# Shaping a minibinder for an MmcQ/YjbR family protein

The binder covers a patch of helices, strands and loops rich in arginine, tyrosine and histidine side chains. This surface belongs to the target, an MmcQ/YjbR family DNA-binding protein from Geminicoccus. All structures and binding effects described here are computed, and none is measured.

Target sequence: MTLEELGRLLAELPGVAQGSSYGTPAWRLHRRLLARLREDGRTLVLCVDPNRREQLLASRPDLFHLTEHYRPHPYVLVVLPMITTDELRPLLAEAAAAARRGRRHTVS

Starting binder, 74 residues: EELTREEIIEIAADDMIEAPGDPTEVLRRVRSGDKRGALELLREAYEKVKDDPKMRDQAEDLAEAIRVLERALQ

Folding the sequences together gives this model.
């Protein structure tokens, strides 16, 4: 999956804003980080439910990995050259739904 | 709608994931009522990014979180 394809795929998500984080492209929904490209240009940091992350790491270790740095945070590392648009699209929808639920909590 | 104090701190904690710091501990301290301890960690993170032009937006988020905690502590 190319960076151009990634950008188009993220543009399909309503309300997603592209910016930067630590000098690389980042995508946010309601100011919360949804996804971020790492400096290697090949690894996507993706927002994910921790239970879903466990499933992904077990089923597709060729696509998903995790470092100890990210373990306490709700993210998974995605190998962009290995993942297809069809494989990533549902994961982006899951991440966006989680971010939207966070923004819809009761009056603050 | 206006962002709550916790939401402002959560946004700053997101920015700490890629920098030296411990965003999980910041949130734990806030949620347990240790505002001074959370403020200390936010200030440490801010000092590490405040002079980096690539991190300006992250520094602004951290400064906002610092200001809301300072206000709560008077």
């Amino acid at each position: 999956m190319t960076l151009e394809e990634l950008g188009r795929l993220l543009a399909e998500l309503p309300g997603v804003a592209q910016g930067s984080s630590y000098g690389t492209p980042a995508w946010r929904l309601h100011r919360r980080l949804l996804a971020r490209l790492r400096e290697d240009g090949r690894t996507l940091v993706l927002c994910v439910d921790p239970n879903r992350r466990e499933q992904l790491l077990a089923s597709r270790p060729d696509l998903f990995h995790l470092t100890e740095h990210y373990r306490p945070h709700p993210y998974v590392l995605v190998v962009l050259p290995m993942i297809t648009t069809d494989e990533l699209r549902p994961l982006l929808a899951e991440a966006a739904a989680a971010a939207r639920r966070g923004r819809r909590h009761t009056v603050s | 709608e206006e962002l709550t104090r916790e939401e402002i701190i959560e946004i700053a904690a997101d920015d700490m994931i890629e920098a030296p710091g411990d965003p999980t501990e910041v949130l734990r301290r806030v949620r347990s009522g240790d505002k001074r301890g959370a403020l200390e960690l936010l200030r440490e993170a801010y000092e590490k990014v405040k002079d980096d032009p690539k991190m300006r937006d992250q520094a602004e988020d951290l400064a906002e979180a610092i200001r809301v905690l300072e206000r709560a502590l008077q």

Each mutant is made from, and compared with, the parent, meaning the best design so far.

## 1. E2->R/I17->V/M55->L

Problem: What does E2->R/I17->V/M55->L do to the starting binder?

Solution: The combination is predicted to be neutral. Loop position 2 has no stable contact either way. V17, in helix 1, keeps the backbone hydrogen bond to target H69 and the packing against Y70, H73 and Y75, while L55 touches target Y22 as methionine does. The parent stays.

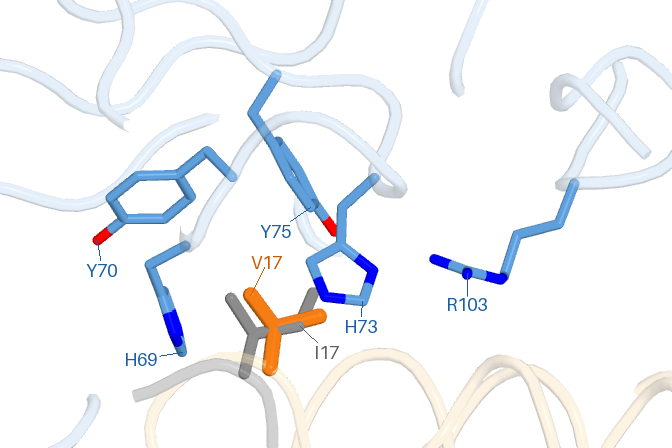
I17->V near target H69, Y70, H73 and Y75, with the old side chain gray, the new one orange and target residues blue. In every panel, a dashed line is a polar contact in that particular model; only those that persist from model to model count as bonds in the text.

## 2. I17->L

Problem: How does I17->L fare?

Solution: Predicted affinity is essentially unchanged, and I17 stays. Leucine loses contact with target Y70 but holds H69, H73 and Y75, so this aromatic patch seems to accept more than one aliphatic shape.

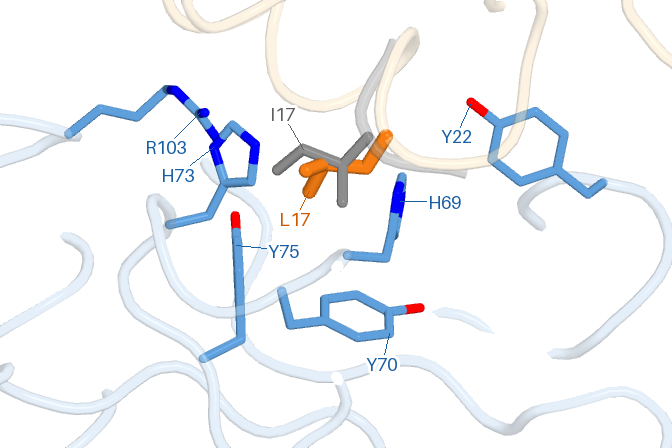
I17->L beside target H69, Y70, H73 and Y75.

## 3. D15->R

Problem: What follows from D15->R in helix 1?

Solution: It is predicted to be strongly deleterious and is dropped. D15 forms a salt bridge with target R28 and a backbone hydrogen bond to Y22. The mutant cannot be placed reliably, plausibly because it sets one arginine against another.

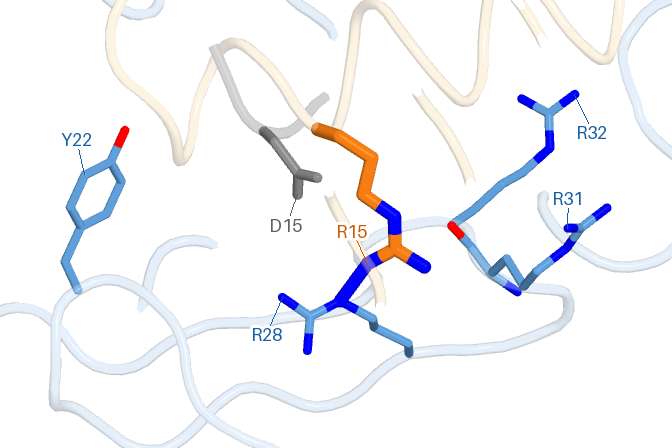
D15->R with target Y22, R28, R31 and R32.

## 4. E64->D

Problem: Does E64->D in helix 4 matter?

Solution: The mutation is predicted to be neutral, so E64 remains. The shorter acid still forms the salt bridge with target R31, suggesting some freedom in length.

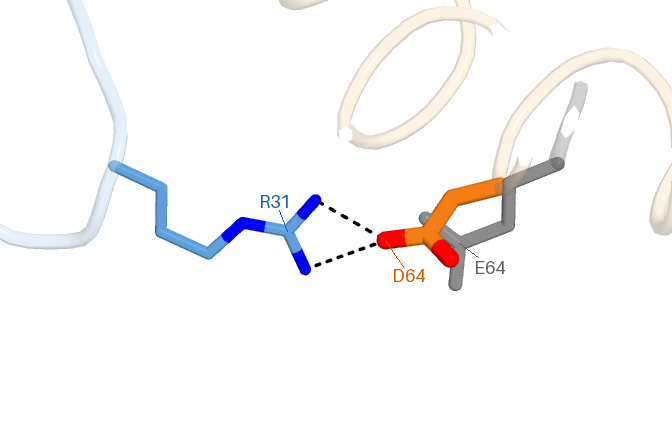
E64->D next to target R31.

## 5. K54->E

Problem: What is the effect of K54->E in a binder loop?

Solution: Predicted affinity holds about level. K54 has no lasting contact, whereas glutamate hydrogen-bonds to target S20. Elsewhere, binder D14 and L27 reach target R103, and binder M55 meets target S21. These additions bring no clear benefit, and the parent stands.

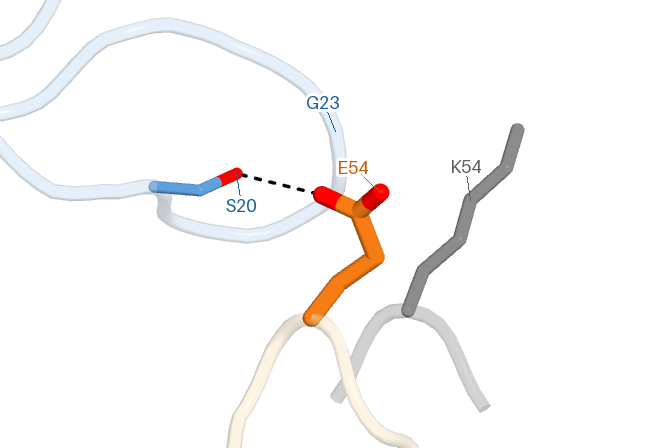
K54->E near target S20 and G23.

## 6. Q58->F

Problem: How does helix 4 respond to Q58->F?

Solution: The change is predicted to be neutral and is not kept. Glutamine only grazes target S20, S21 and R28, so there is probably little to lose. The ring finds no stable partner, and binder P23 slips off target H73.

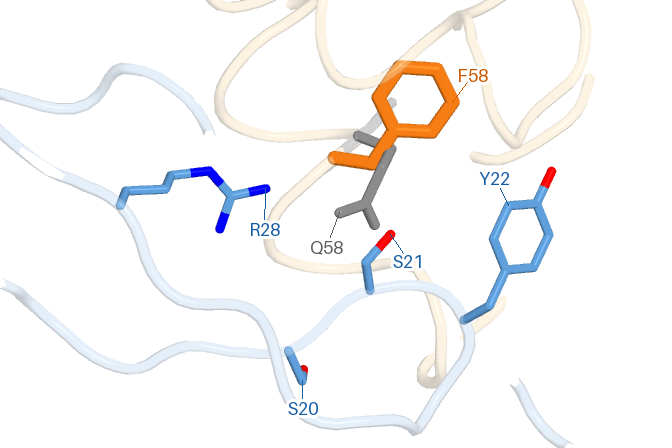
Q58->F with target S20, S21, Y22 and R28.

## 7. L3->Y

Problem: What does L3->Y do in the N-terminal loop?

Solution: It is predicted to boost binding, and this mutant becomes the parent. Leucine touches only target R31, while tyrosine lies against both H30 and R31. A broad aromatic ring probably suits the flat faces of histidine and arginine.

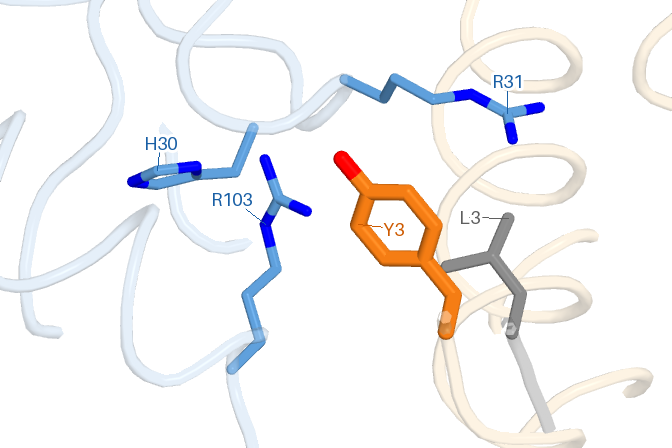
L3->Y beside target H30, R31 and R103.

## 8. I11->E/D14->Y/D15->Y

Problem: What comes of I11->E/D14->Y/D15->Y, all in helix 1?

Solution: Predicted affinity decreases sharply, and the set is discarded. In the parent, I11 rests against target R31, D14 pairs with R32 and hydrogen-bonds to the L33 backbone, and D15 pairs with R28. The mutant has no dependable placement. Losing two acids that face arginines may contribute, but no single mutation can be blamed.

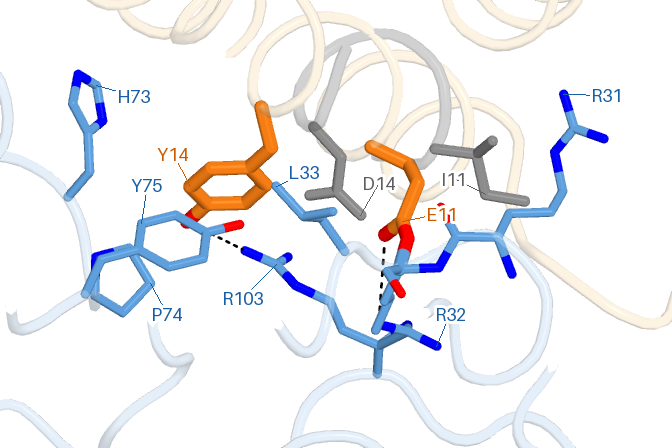
D14->Y and I11->E near target R31, R32, L33 and Y75.

## 9. E64->K

Problem: How does E64->K compare with the parent?

Solution: It is predicted to diminish binding greatly, so E64 stays. Lysine cannot form the salt bridge with target R31, and no convincing complex emerges. Since aspartate is tolerated here, charge appears to matter more than length.

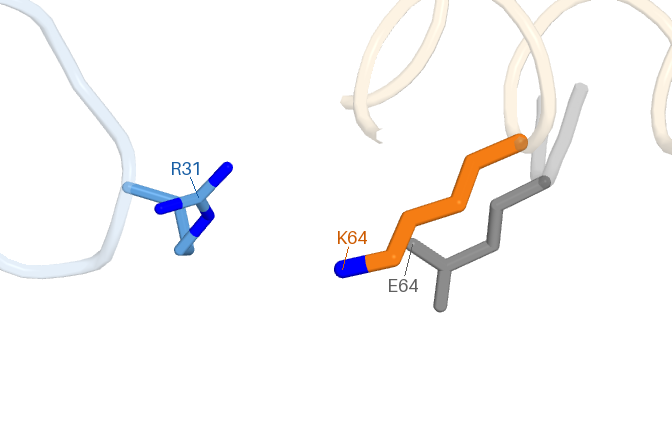
E64->K next to target R31.

## 10. E10->D/I17->K/E18->S

Problem: What happens with E10->D/I17->K/E18->S, in helix 1 and the loop after it?

Solution: The trio is predicted to be highly deleterious and is set aside. In the parent, E10 pairs with target R32, I17 sits among target aromatics, and E18 bonds to target R36 and Y70. The mutant's binding mode is uncertain. A charge in the aromatic patch or a missing acid could each be costly, but their effects are not separated.

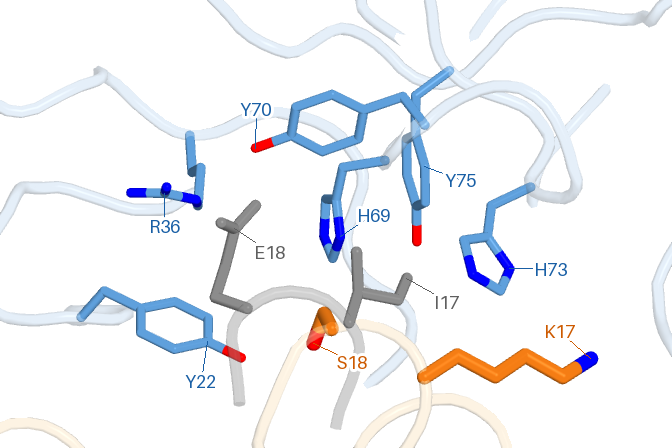
I17->K and E18->S among target Y22, R36, H69, Y70, H73 and Y75.

## 11. T24->F

Problem: What does T24->F do in helix 2?

Solution: Predicted affinity increases, and F24 is carried forward. Threonine merely brushes target P72 and H73, whereas phenylalanine settles against H73, probably benefiting from ring-to-ring contact. Binder I17 trades target H73 for L33, and binder A19 loses its packing with target Y22.

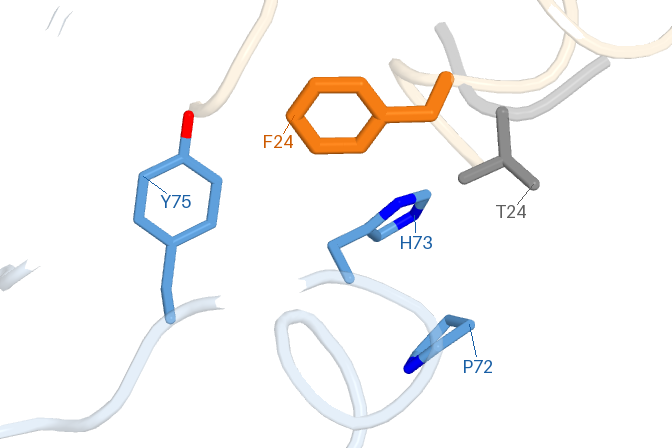
T24->F beside target P72, H73 and Y75.

## 12. D14->H/M55->A/Q58->E

Problem: How does D14->H/M55->A/Q58->E fare?

Solution: The set is predicted to be beneficial, and all three mutations enter the parent. H14 gives up aspartate's salt bridge with target R32 and its contacts with L33, instead lying against R32 and Y75 and hydrogen-bonding to Y75. A55 still touches target Y22. E58 trades a hydrogen bond to the target's S20 backbone for one to the Y22 backbone, and adds a salt bridge with R28.

Elsewhere, binder E7 pairs with target R103, while binder E18 and A19 lose backbone hydrogen bonds to target Y22. The new polar pairings may explain the gain, but no mutation earns the credit alone.

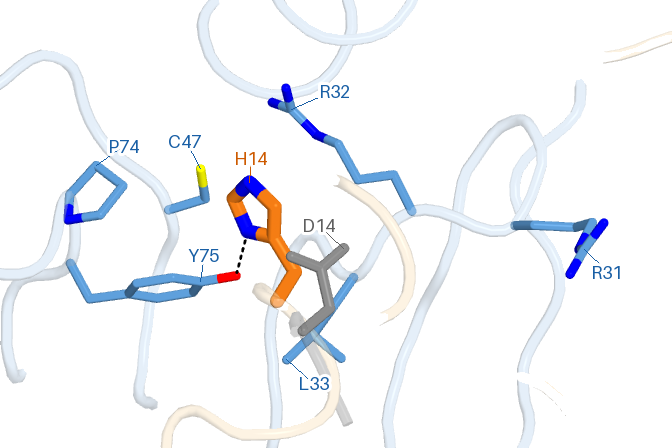
D14->H with target R32, L33, P74 and Y75.

## 13. D61->W

Problem: What follows from D61->W in helix 4?

Solution: Predicted affinity decreases steeply, and D61 is retained. Like E64, it forms a salt bridge with target R31. The tryptophan mutant finds no trustworthy position on the target, perhaps through lost charge, added bulk or both.

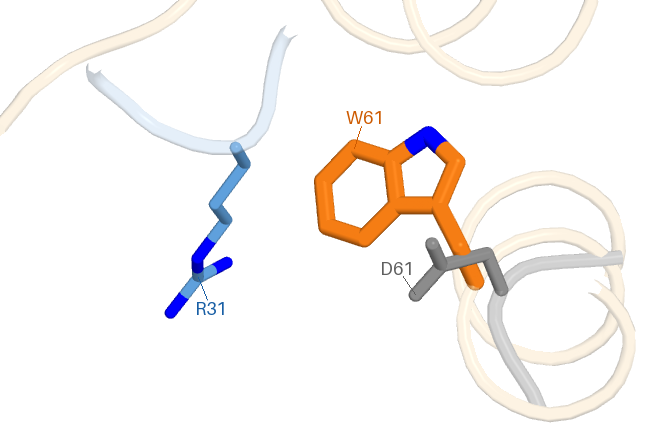
D61->W next to target R31.

## 14. E18->M

Problem: What is the effect of E18->M, just after helix 1?

Solution: It is predicted to diminish binding severely and is not adopted. Methionine still nestles against target Y22, R36 and Y70, but lacks the salt bridge to R36 and the hydrogen bond to Y70. Binder E10 and H14 also lose packing with target R32. Filling this space is apparently not enough without the carboxylate.

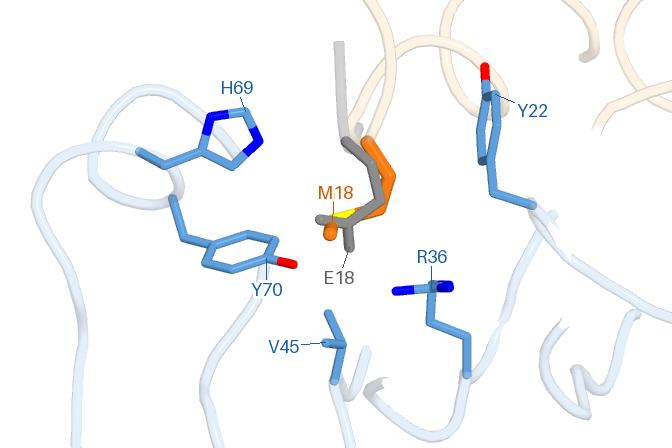
E18->M among target Y22, R36 and Y70.

## 15. P23->S

Problem: What does P23->S do in helix 2?

Solution: It is predicted to boost binding greatly, giving a new parent. Proline simply leans on target H73. Serine keeps that contact, hydrogen-bonds to H73 and adds a backbone-to-backbone hydrogen bond with P72, probably because it has the amide hydrogen that proline lacks. Binder I17 also gains target Y22 and V45, and binder F24 reaches target P50, though binder E10 loses its packing with target R32.

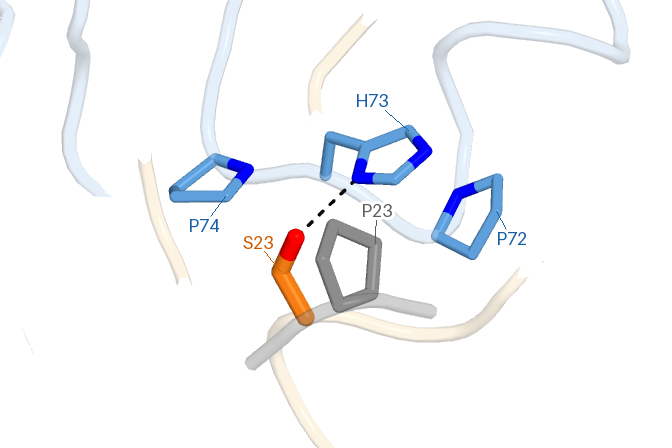
P23->S near target P72, H73 and P74, with the old binder laid onto the new pose.

## 16. Y3->E/G21->L/E64->Y

Problem: What comes of Y3->E/G21->L/E64->Y?

Solution: Together they are predicted to be very deleterious, and the parent is kept. The mutations remove the ring lying against target H30, R31 and R103, enlarge a loop glycine that skims target P72 and H73, and take an acid away from target R31. No reliable complex results, and any of the three could be responsible.

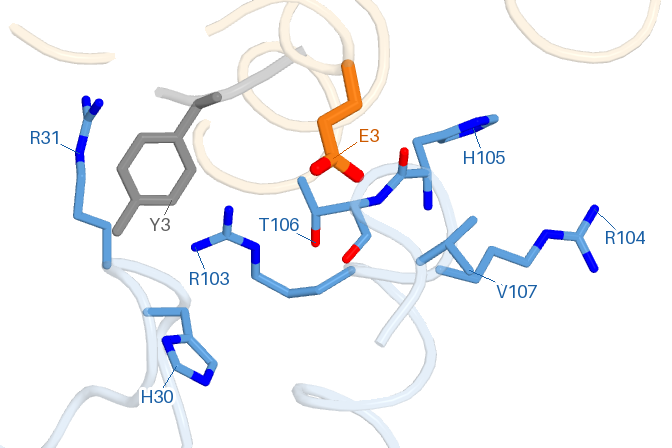
Y3->E near target H30, R31 and R103, with the mutant laid onto the parent's pose.

## 17. I11->W

Problem: How does helix 1 respond to I11->W?

Solution: Predicted affinity decreases greatly, so I11 stays. Tryptophan keeps isoleucine's contacts with target R31 and R32 and adds a hydrogen bond to the H30 backbone, but binder Y3 loses target H30. Crowding is possible, though the contacts do not explain so large a drop.

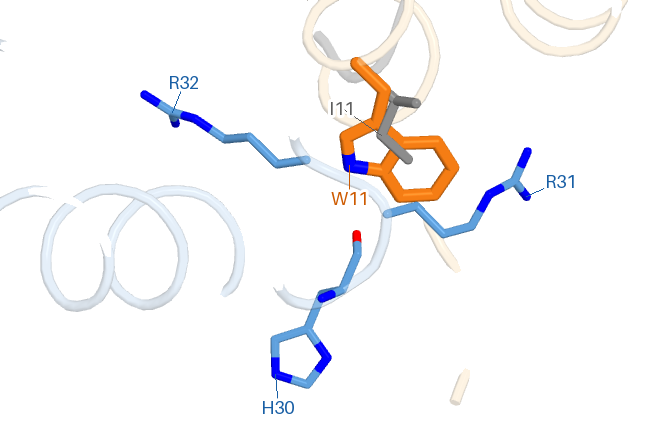
I11->W beside target H30, R31 and R32.

## The resulting design

The best design is mutant 15, which carries L3->Y/D14->H/P23->S/T24->F/M55->A/Q58->E. Its interface is modelled with confidence, and it is predicted to bind far better than the starting binder.

Final sequence: EEYTREEIIEIAAHDMIEAPGDSFEVLRRVRSGDKRGALELLREAYEKVKDDPKARDEAEDLAEAIRVLERALQ

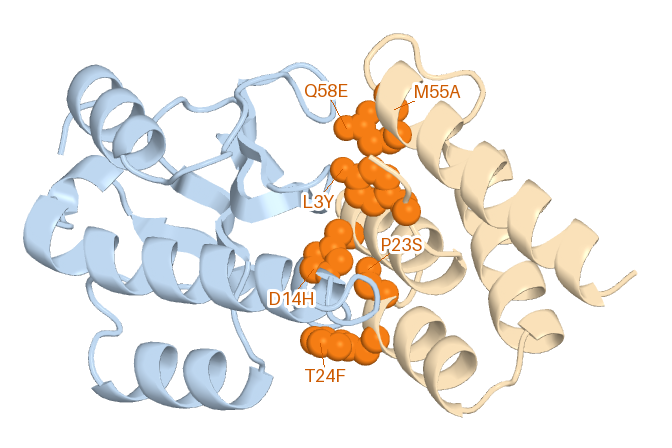
The whole final complex, with the target pale blue, the binder pale orange and side chains that differ from the start as orange spheres.

## What this target wants

The predictions favor acids facing the target's arginines: binder D15 at R28, E18 at R36, and D61 and E64 at R31, with aspartate also accepted at 64. Binder H14 at target Y75 and E58 at target R28 fit too, though their predicted benefit is seen only together with A55.

They also favor aromatic rings at binder positions 3 and 24, against target H30 and H73 respectively, and serine at 23 to hydrogen-bond with target P72 and H73. Isoleucine suits position 11, and position 17 accepts isoleucine, leucine or valine among the target's aromatics.

The changes to avoid, by these predictions, are positive charge at 15 or 64, methionine in place of the acid at 18, and tryptophan at 11 or 61.